Biochemist: A lone tryptophan sits in the helical site that this nanobody is designed against. The target is a bacterial UPF0033 domain-containing protein.

Its sequence is: MVEVDVRGLSCPIPVVKTKKAMEQNPGQTLAVLTDNETSRENVSRLAENWGYQVQVEKVAGGYRLLLTPNKS

The starting nanobody is: QVQLVESGGGLVQAGGSLRLSCTASGRPISDFNVAWFRQAPGKERDRVSAISDSGRLTWYHDSVKGRFTISRDNAKNTVYLQMNSLKPEDTAVYYCAATDDDILIYESEMKYWGQGTQVTVSS

The two are predicted to dock like this:
């Protein structure tokens, strides 16, 4: 599982890093660590736009997002 | 200043194939995420497929997966939609659209639109 840590980063960097990780790891589930609502929302929207399923876990200090590519 | 021009539409029998082209001018197509949309009469315009600016991410609507393939050729400044195993339900005007926003490829986020090309699939 590929981990992407975007805590402490400002818009648009969390989305830019997540998109790059998606591009570099095709077909793999990503775990994205966020520390604010804006990053959680924007990373979720990016992932959904490209067909990933998003599971959000509330964790200490923020959110852990599981981005699962949609197989077909 | 940026213009997109679609081509390759036409009339084809069910089961047939067409390749649509979307050619950019004004700016290189490599600057953009590109999506194909289609609109049948009396229906809302739906996103069919998309390709990221790097070409490494692609997306397909479930109704076209396995039949349509999106690709880009930056040297020709063109994005293609290869449409195989066409069905009458694929009949629509097809639009290419582009955005340089890294986040969203929804219809409301597209900055540039082509004029559309008609695809008609007969039974």
């Amino acid at each position: 599982m590929v981990e992407v840590d975007v805590r402490g980063l400002s818009c648009p960097i969390p989305v830019v890093k997540t998109k790059k990780a998606m591009e570099q790891n095709p077909g793999q589930t990503l775990a994205v660590l966020t520390d604010n609502e804006t990053s959680r929302e924007n990373v979720s929207r990016l992932a959904e736009n490209w067909g990933y399923q998003v599971q959000v876990e509330k964790v200490a200090g923020g959110y852990r997002l599981l981005l699962t590519p949609n197989k077909s | 200043q940026v213009q997109l021009v679609e081509s390759g539409g036409g009339l084809v029998q069910a089961g047939g194939s067409l390749r649509l082209s979307c050619t950019a001018s004004g700016r290189p197509i490599s600057d953009f995420n590109v999506a194909w949309f289609r609109q049948a009469p009396g229906k809302e315009r739906d996103r069919v497929s998309a390709i990221s600016d790097s070409g490494r991410l692609t997306w397909y609507h479930d109704s076209v997966k396995g039949r349509f393939t999106i690709s880009r050729d930056n040297a020709k400044n063109t994005v293609y939609l290869q449409m195989n195993s066409l069905k009458p339900e694929d009949t629509a005007v097809y639009y290419c659209a582009a955005t340089d926003d890294d986040i969203l490829i929804y219809e409301s986020e597209m900055k540039y639109w082509g004029q559309g090309t008609q695809v008609t699939v007969s039974s």

How do they meet?

Structural biologist: That tryptophan is target Trp50, and binder Asn33, Ala50, Ser52, Leu57, Trp59 and Ile105 gather around it. CDR2 also reaches target Lys19, Met22 and Glu23, while CDR3 runs past target Val15, Lys19, Arg45 and Asn49. Numbering is sequential along each chain, not by an antibody scheme. All the structures and binding effects we discuss are computed, and none is measured.

Biochemist: Take D102N. In CDR3, Asp102 rests against target Lys19 and forms a salt bridge with it. Is the mutant an improvement over the starting design?

Structural biologist: No, it's predicted to be on par, so the start remains the incumbent, our best design so far. Asn102 hydrogen-bonds to the same lysine, which suggests a neutral polar group can stand in for the charge.

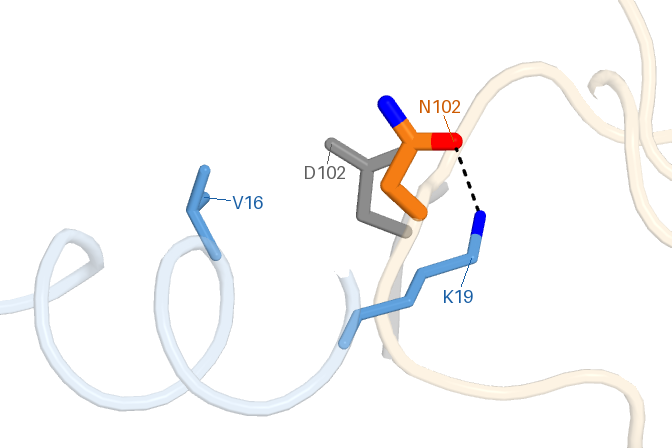
D102N beside target Val16 and Lys19, with the old side chain gray, the new one orange and target residues blue. Throughout, dashed lines are the polar contacts of just the one model drawn; a bond that most other predictions lack is treated as absent in the text.

Biochemist: Ser54 in CDR2 hydrogen-bonds to target Glu23. True or false: S54R makes the nanobody a weaker binder.

Structural biologist: True, it's predicted to be weaker, and serine stays. Arginine lies against the glutamate but forms neither the hydrogen bond nor a salt bridge. Opposite charges need suitable geometry, and the short hydroxyl probably fits this spacing better.

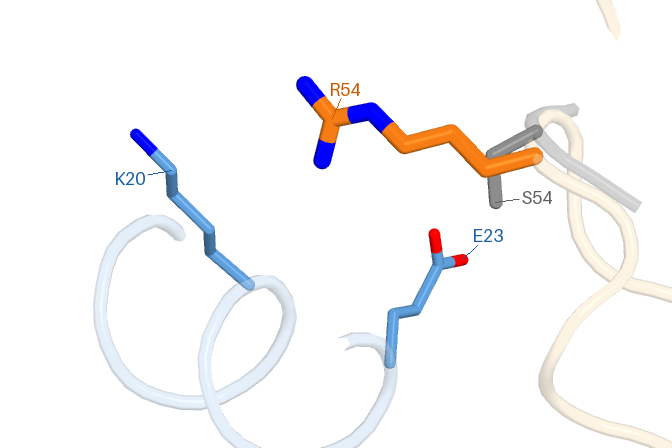
S54R with target Lys20 and Glu23.

Biochemist: Ile105 in CDR3 leans on target Asn49 and Trp50. I only have budget for mutants that improve binding. Does I105T qualify?

Structural biologist: It qualifies; predicted binding goes up, and this becomes the incumbent. Thr105 still touches the tryptophan and hydrogen-bonds to the asparagine through both backbone and side chain. Nearby, binder Ile103 gains contact with target Leu46 and a backbone hydrogen bond to target Trp50, though binder Asp102 loses its salt bridge. A smaller, polar residue seems to help the loop settle.

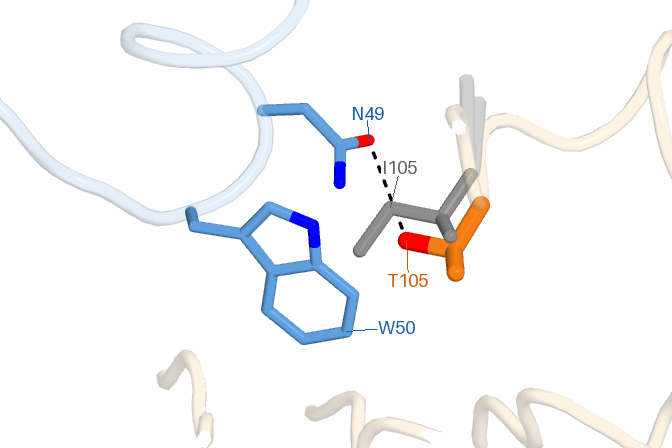
I105T with target Asn49 and Trp50.

Biochemist: Leu57 in CDR2 sits against target Met22, Glu23 and Trp50. Is L57T an improvement over the incumbent?

Structural biologist: No, it's a large predicted step backward, so leucine stays. No reliable bound arrangement emerges, leaving no new contacts to read. Threonine may be too short and polar to span the methionine and tryptophan.

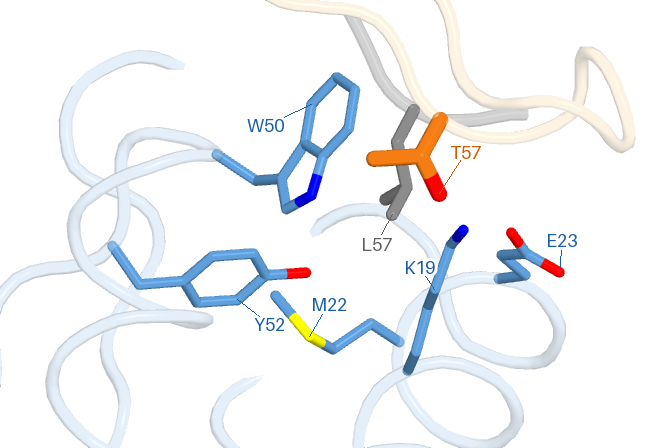
L57T among target Lys19, Met22, Glu23, Trp50 and Tyr52.

Biochemist: Binder Asp102 now has no consistent contact with the target. True or false: D102Q weakens binding.

Structural biologist: False; computed binding barely shifts, and the incumbent stands. Glutamine finds no lasting partner either, so there is apparently little to lose or gain.

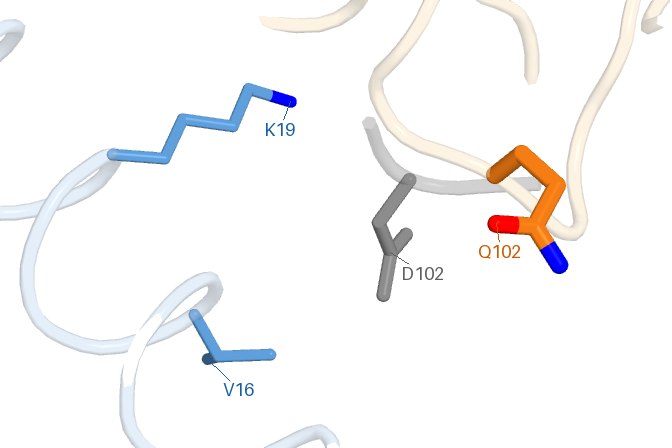
D102Q near target Val16 and Lys19.

Biochemist: Arg56 in CDR2 lies against target Glu23. Does R56G earn a place in my budget?

Structural biologist: It doesn't; predicted binding is flat, and arginine stays. Glycine only grazes the glutamate. Since removing the whole side chain costs so little, that contact probably contributes little.

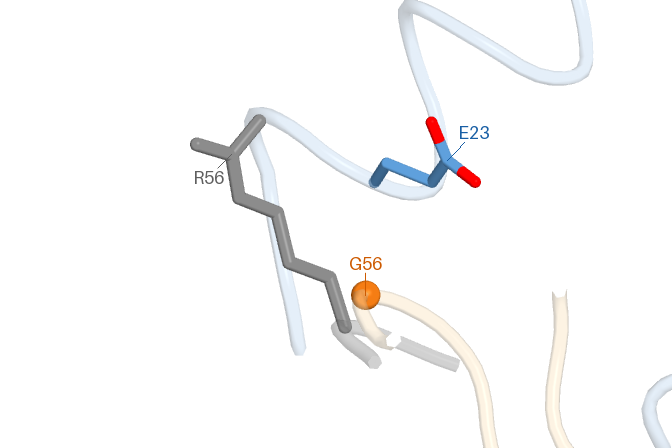
R56G beside target Glu23.

Biochemist: L57F changes the binder leucine that touches target Met22, Glu23 and Trp50. Does it improve on the incumbent?

Structural biologist: No, it's predicted to be far worse and is dropped. The mutant cannot be placed on the target with confidence. Phenylalanine is hydrophobic, so greasiness alone seems insufficient. Taken with threonine, it suggests that this spot needs leucine's size and shape.

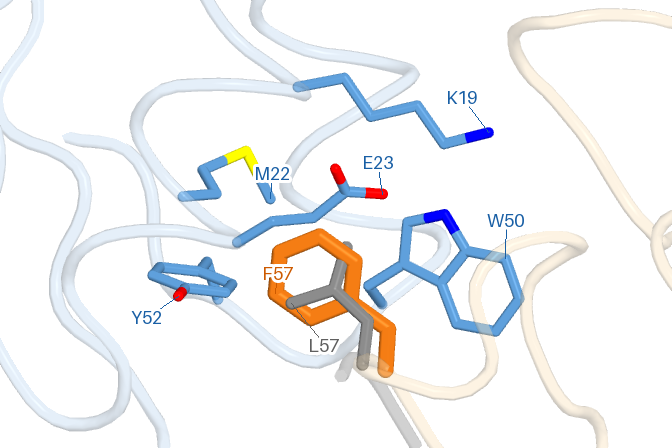
L57F among target Lys19, Met22, Glu23, Trp50 and Tyr52.

Biochemist: Leu104 in CDR3 contacts target Arg45 and Asn49. True or false: L104I makes a weaker binder.

Structural biologist: False; its modelled binding hardly moves, so the incumbent holds. Isoleucine touches the same two residues. These polar neighbours seem indifferent to where an equally large hydrocarbon branches.

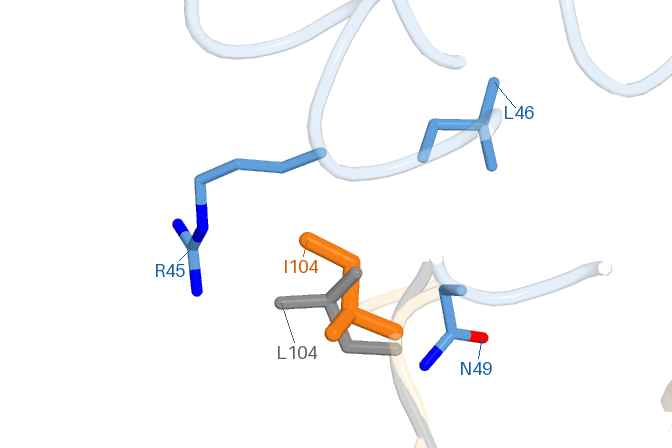
L104I with target Arg45, Leu46 and Asn49.

Biochemist: Binder Ile103 touches target Val15 and Leu46, and its backbone hydrogen-bonds to target Trp50. Does I103A qualify for my budget?

Structural biologist: It does; predicted binding rises, making this the incumbent. Ala103 keeps the backbone bond and now rests on target Lys19, which binder Leu57 also reaches. The backbone may be what matters here, with a methyl group easier to accommodate than a branched chain.

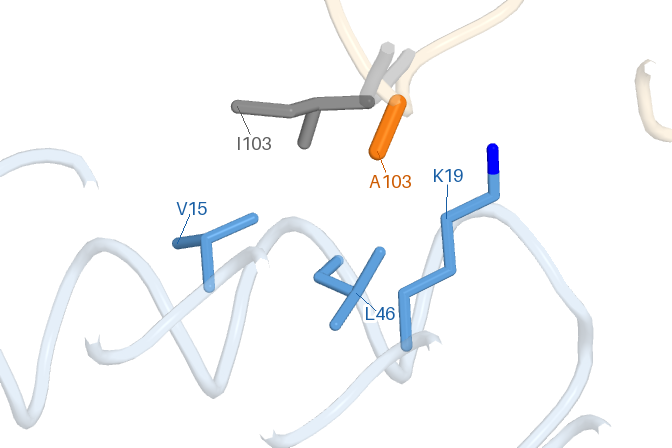
I103A with target Val15, Lys19 and Leu46.

Biochemist: Binder Leu104 still lies against target Arg45 and Asn49. Is L104G an improvement?

Structural biologist: Yes, a predicted improvement, and it carries forward. Gly104 only brushes those residues and target Trp50, but other positions gain. Binder Asp101 forms a salt bridge with target Arg45, the backbone of binder Asp102 bonds to target Lys19, and binder Asn33 meets the tryptophan, although binder Leu57 leaves the lysine. Glycine's small size and backbone freedom probably let the loop reach these partners.

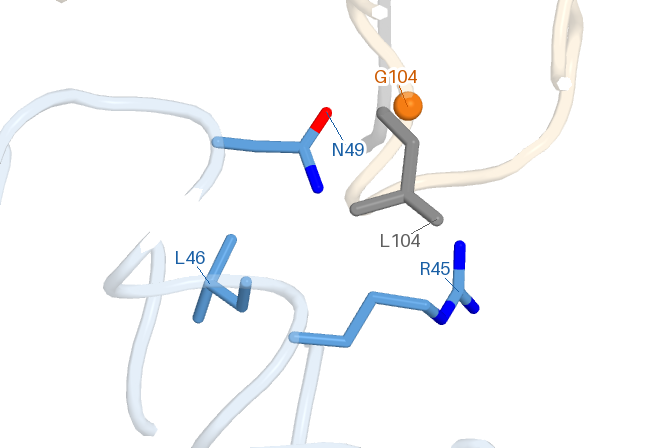
L104G with target Arg45, Leu46 and Asn49.

Biochemist: In CDR2, Ser52 touches target Trp50, while Leu57 touches target Met22, Glu23 and Trp50. True or false: S52L + L57F weakens binding.

Structural biologist: True, it's predicted to be much weaker, and neither mutation is kept. There is no trustworthy bound structure to inspect. L57F alone is very damaging in an earlier design and could account for this, so we cannot judge S52L separately.

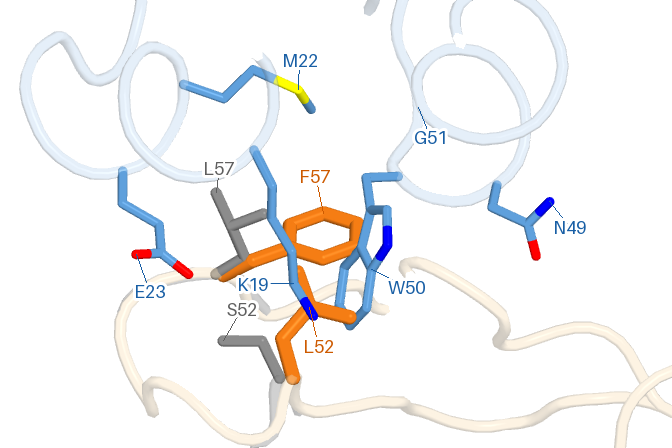
S52L + L57F laid onto the earlier design's pose, with target Lys19, Met22, Glu23, Asn49, Trp50 and Gly51.

Biochemist: Binder Thr105 touches target Asn49 and Trp50, hydrogen-bonding to the asparagine's side chain and backbone. Binder Tyr106 rests on that asparagine, bonds to it through its own backbone, and also bonds to the backbone of target Glu48. Does T105S + Y106R make my budget?

Structural biologist: It does; computed binding goes up, and both join the incumbent. Ser105 keeps the tryptophan contact and the bond to the asparagine's backbone. Arg106 lies along the asparagine and hydrogen-bonds to it, and the backbone of binder Ala103 bonds to it too. Rearranged hydrogen bonding around target Asn49 may explain the gain, but neither mutation can take the credit from this comparison.

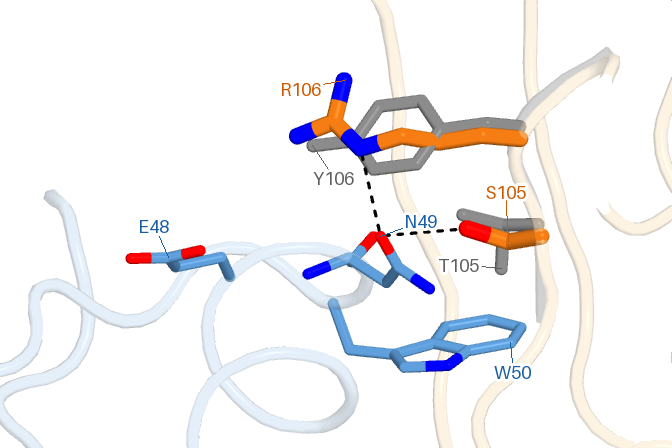
T105S + Y106R with target Glu48, Asn49 and Trp50.

Biochemist: Binder Ser105 bonds to the backbone of target Asn49 and touches target Trp50. Is the reversal, S105T, an improvement?

Structural biologist: No, it's predicted to be on par, and serine stays. Threonine keeps those contacts and adds packing against the asparagine, while binder Asp102 regains its salt bridge to target Lys19. Either small hydroxyl residue seems to serve, which points to Y106R as the likelier source of the pair's gain.

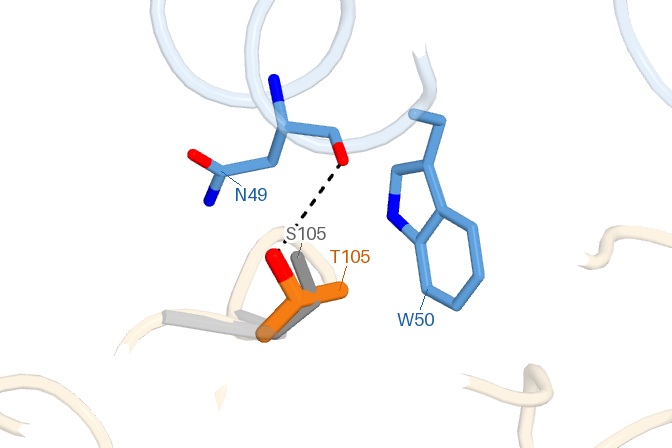
S105T with target Asn49 and Trp50.

Biochemist: Binder Arg106 lies along target Asn49 and hydrogen-bonds to it. True or false: R106K makes binding weaker.

Structural biologist: False; expected binding barely changes, and arginine is retained. Lysine keeps the packing without the hydrogen bond, so that bond looks dispensable. A long, positively charged side chain may be the useful feature they share.

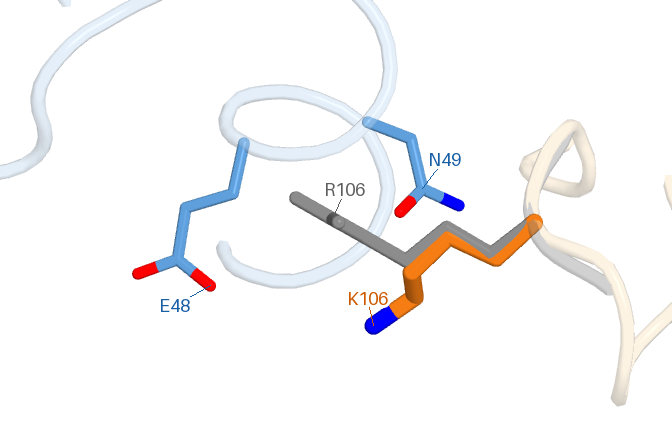
R106K with target Glu48 and Asn49.

Biochemist: Binder Asp102 now holds target Lys19 through a backbone hydrogen bond. Is D102R worth my budget?

Structural biologist: It isn't; predicted binding is flat, so aspartate stays. Arginine preserves that bond and reaches target Pro12 and Val16, to no evident benefit. With asparagine and glutamine also neutral in earlier designs, this side chain seems to matter little, even when its charge is reversed.

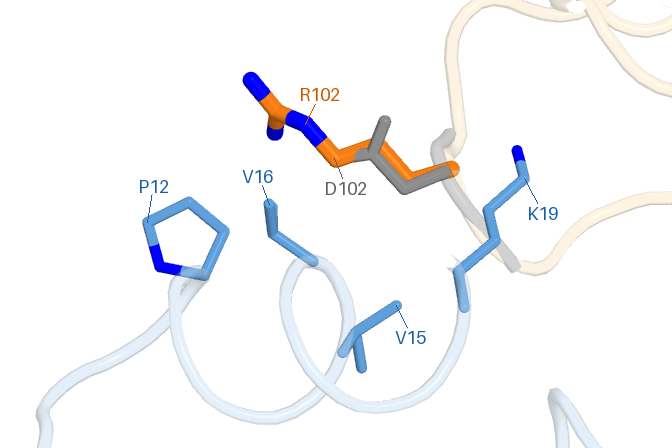
D102R with target Pro12, Val15, Val16 and Lys19.

Biochemist: Binder Gly104 just skims target Arg45, Asn49 and Trp50. Is G104N an improvement over the incumbent?

Structural biologist: No, it's a big step backward in the prediction, and glycine stays. Asn104 finds no stable partner. Binder Asp101 loses its salt bridge to target Arg45, binder Ala103 loses contact with target Leu46, and binder Asp102 trades its backbone bond to target Lys19 for a salt bridge. A side chain here probably forces a less suitable loop shape, consistent with glycine's advantage over leucine.

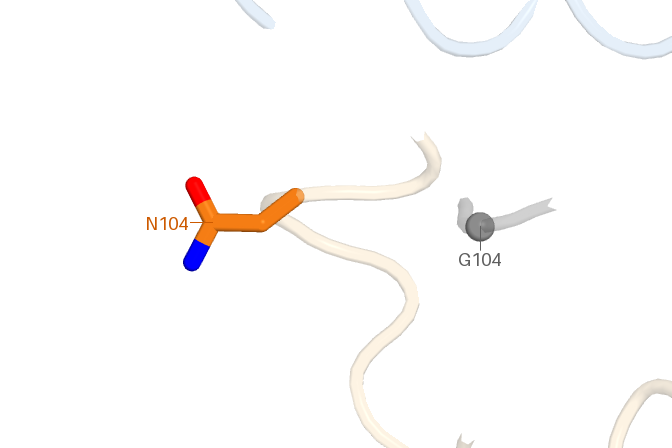
G104N with the old binder laid onto the new pose and no target residue close enough to be drawn.

Biochemist: Thr58 in CDR2 makes only glancing contact with target Trp50. True or false: T58V weakens binding.

Structural biologist: False; predicted binding is about the same, and the incumbent stands. Valine is similar in shape and just as marginal a contact, so the hydroxyl seems unimportant. Binder Lys65 picks up a hydrogen bond to target Ser72, with no apparent payoff.

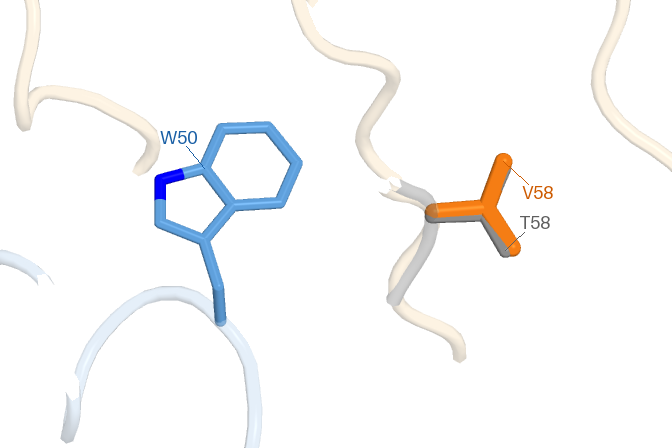
T58V beside target Trp50.

Biochemist: Which design comes out best overall?

Structural biologist: The one carrying I103A + L104G + I105S + Y106R. It is predicted to bind far better than the start, with a confidently modelled interface.

Its sequence is: QVQLVESGGGLVQAGGSLRLSCTASGRPISDFNVAWFRQAPGKERDRVSAISDSGRLTWYHDSVKGRFTISRDNAKNTVYLQMNSLKPEDTAVYYCAATDDDAGSRESEMKYWGQGTQVTVSS

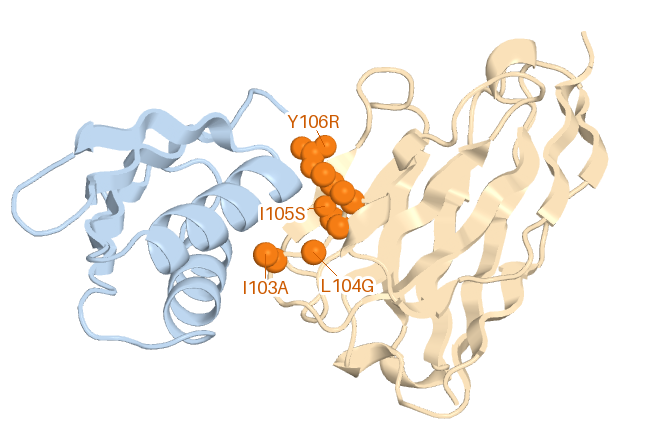
The whole final complex, with the target pale blue, the binder pale orange and the side chains that differ from the start as orange spheres.

Biochemist: So what does this target want from a binder?

Structural biologist: The predictions favor enclosing target Trp50 and hydrogen-bonding to its neighbour Asn49. Binder Asn33, Ala50, Ser52, Leu57, Trp59 and Ser105 surround the tryptophan, while binder Arg47, Ala103, Ser105, Arg106 and Glu109 bond to the asparagine's side chain or backbone. Salt bridges flank them, from binder Asp53 to target Lys19 and from binder Asp101 and Glu109 to target Arg45, though no mutant tests those acids directly.

In CDR2, the predictions favor leucine at 57 and serine at 54. In CDR3, they favor a compact stretch of alanine at 103, glycine at 104 and serine or threonine at 105, followed by arginine or lysine at 106. Binder positions 56, 58 and 102 tolerate the substitutions tried. The predictions argue against threonine or phenylalanine at 57, arginine at 54, and bulky hydrophobic residues from 103 to 105, and they strongly disfavor asparagine at 104.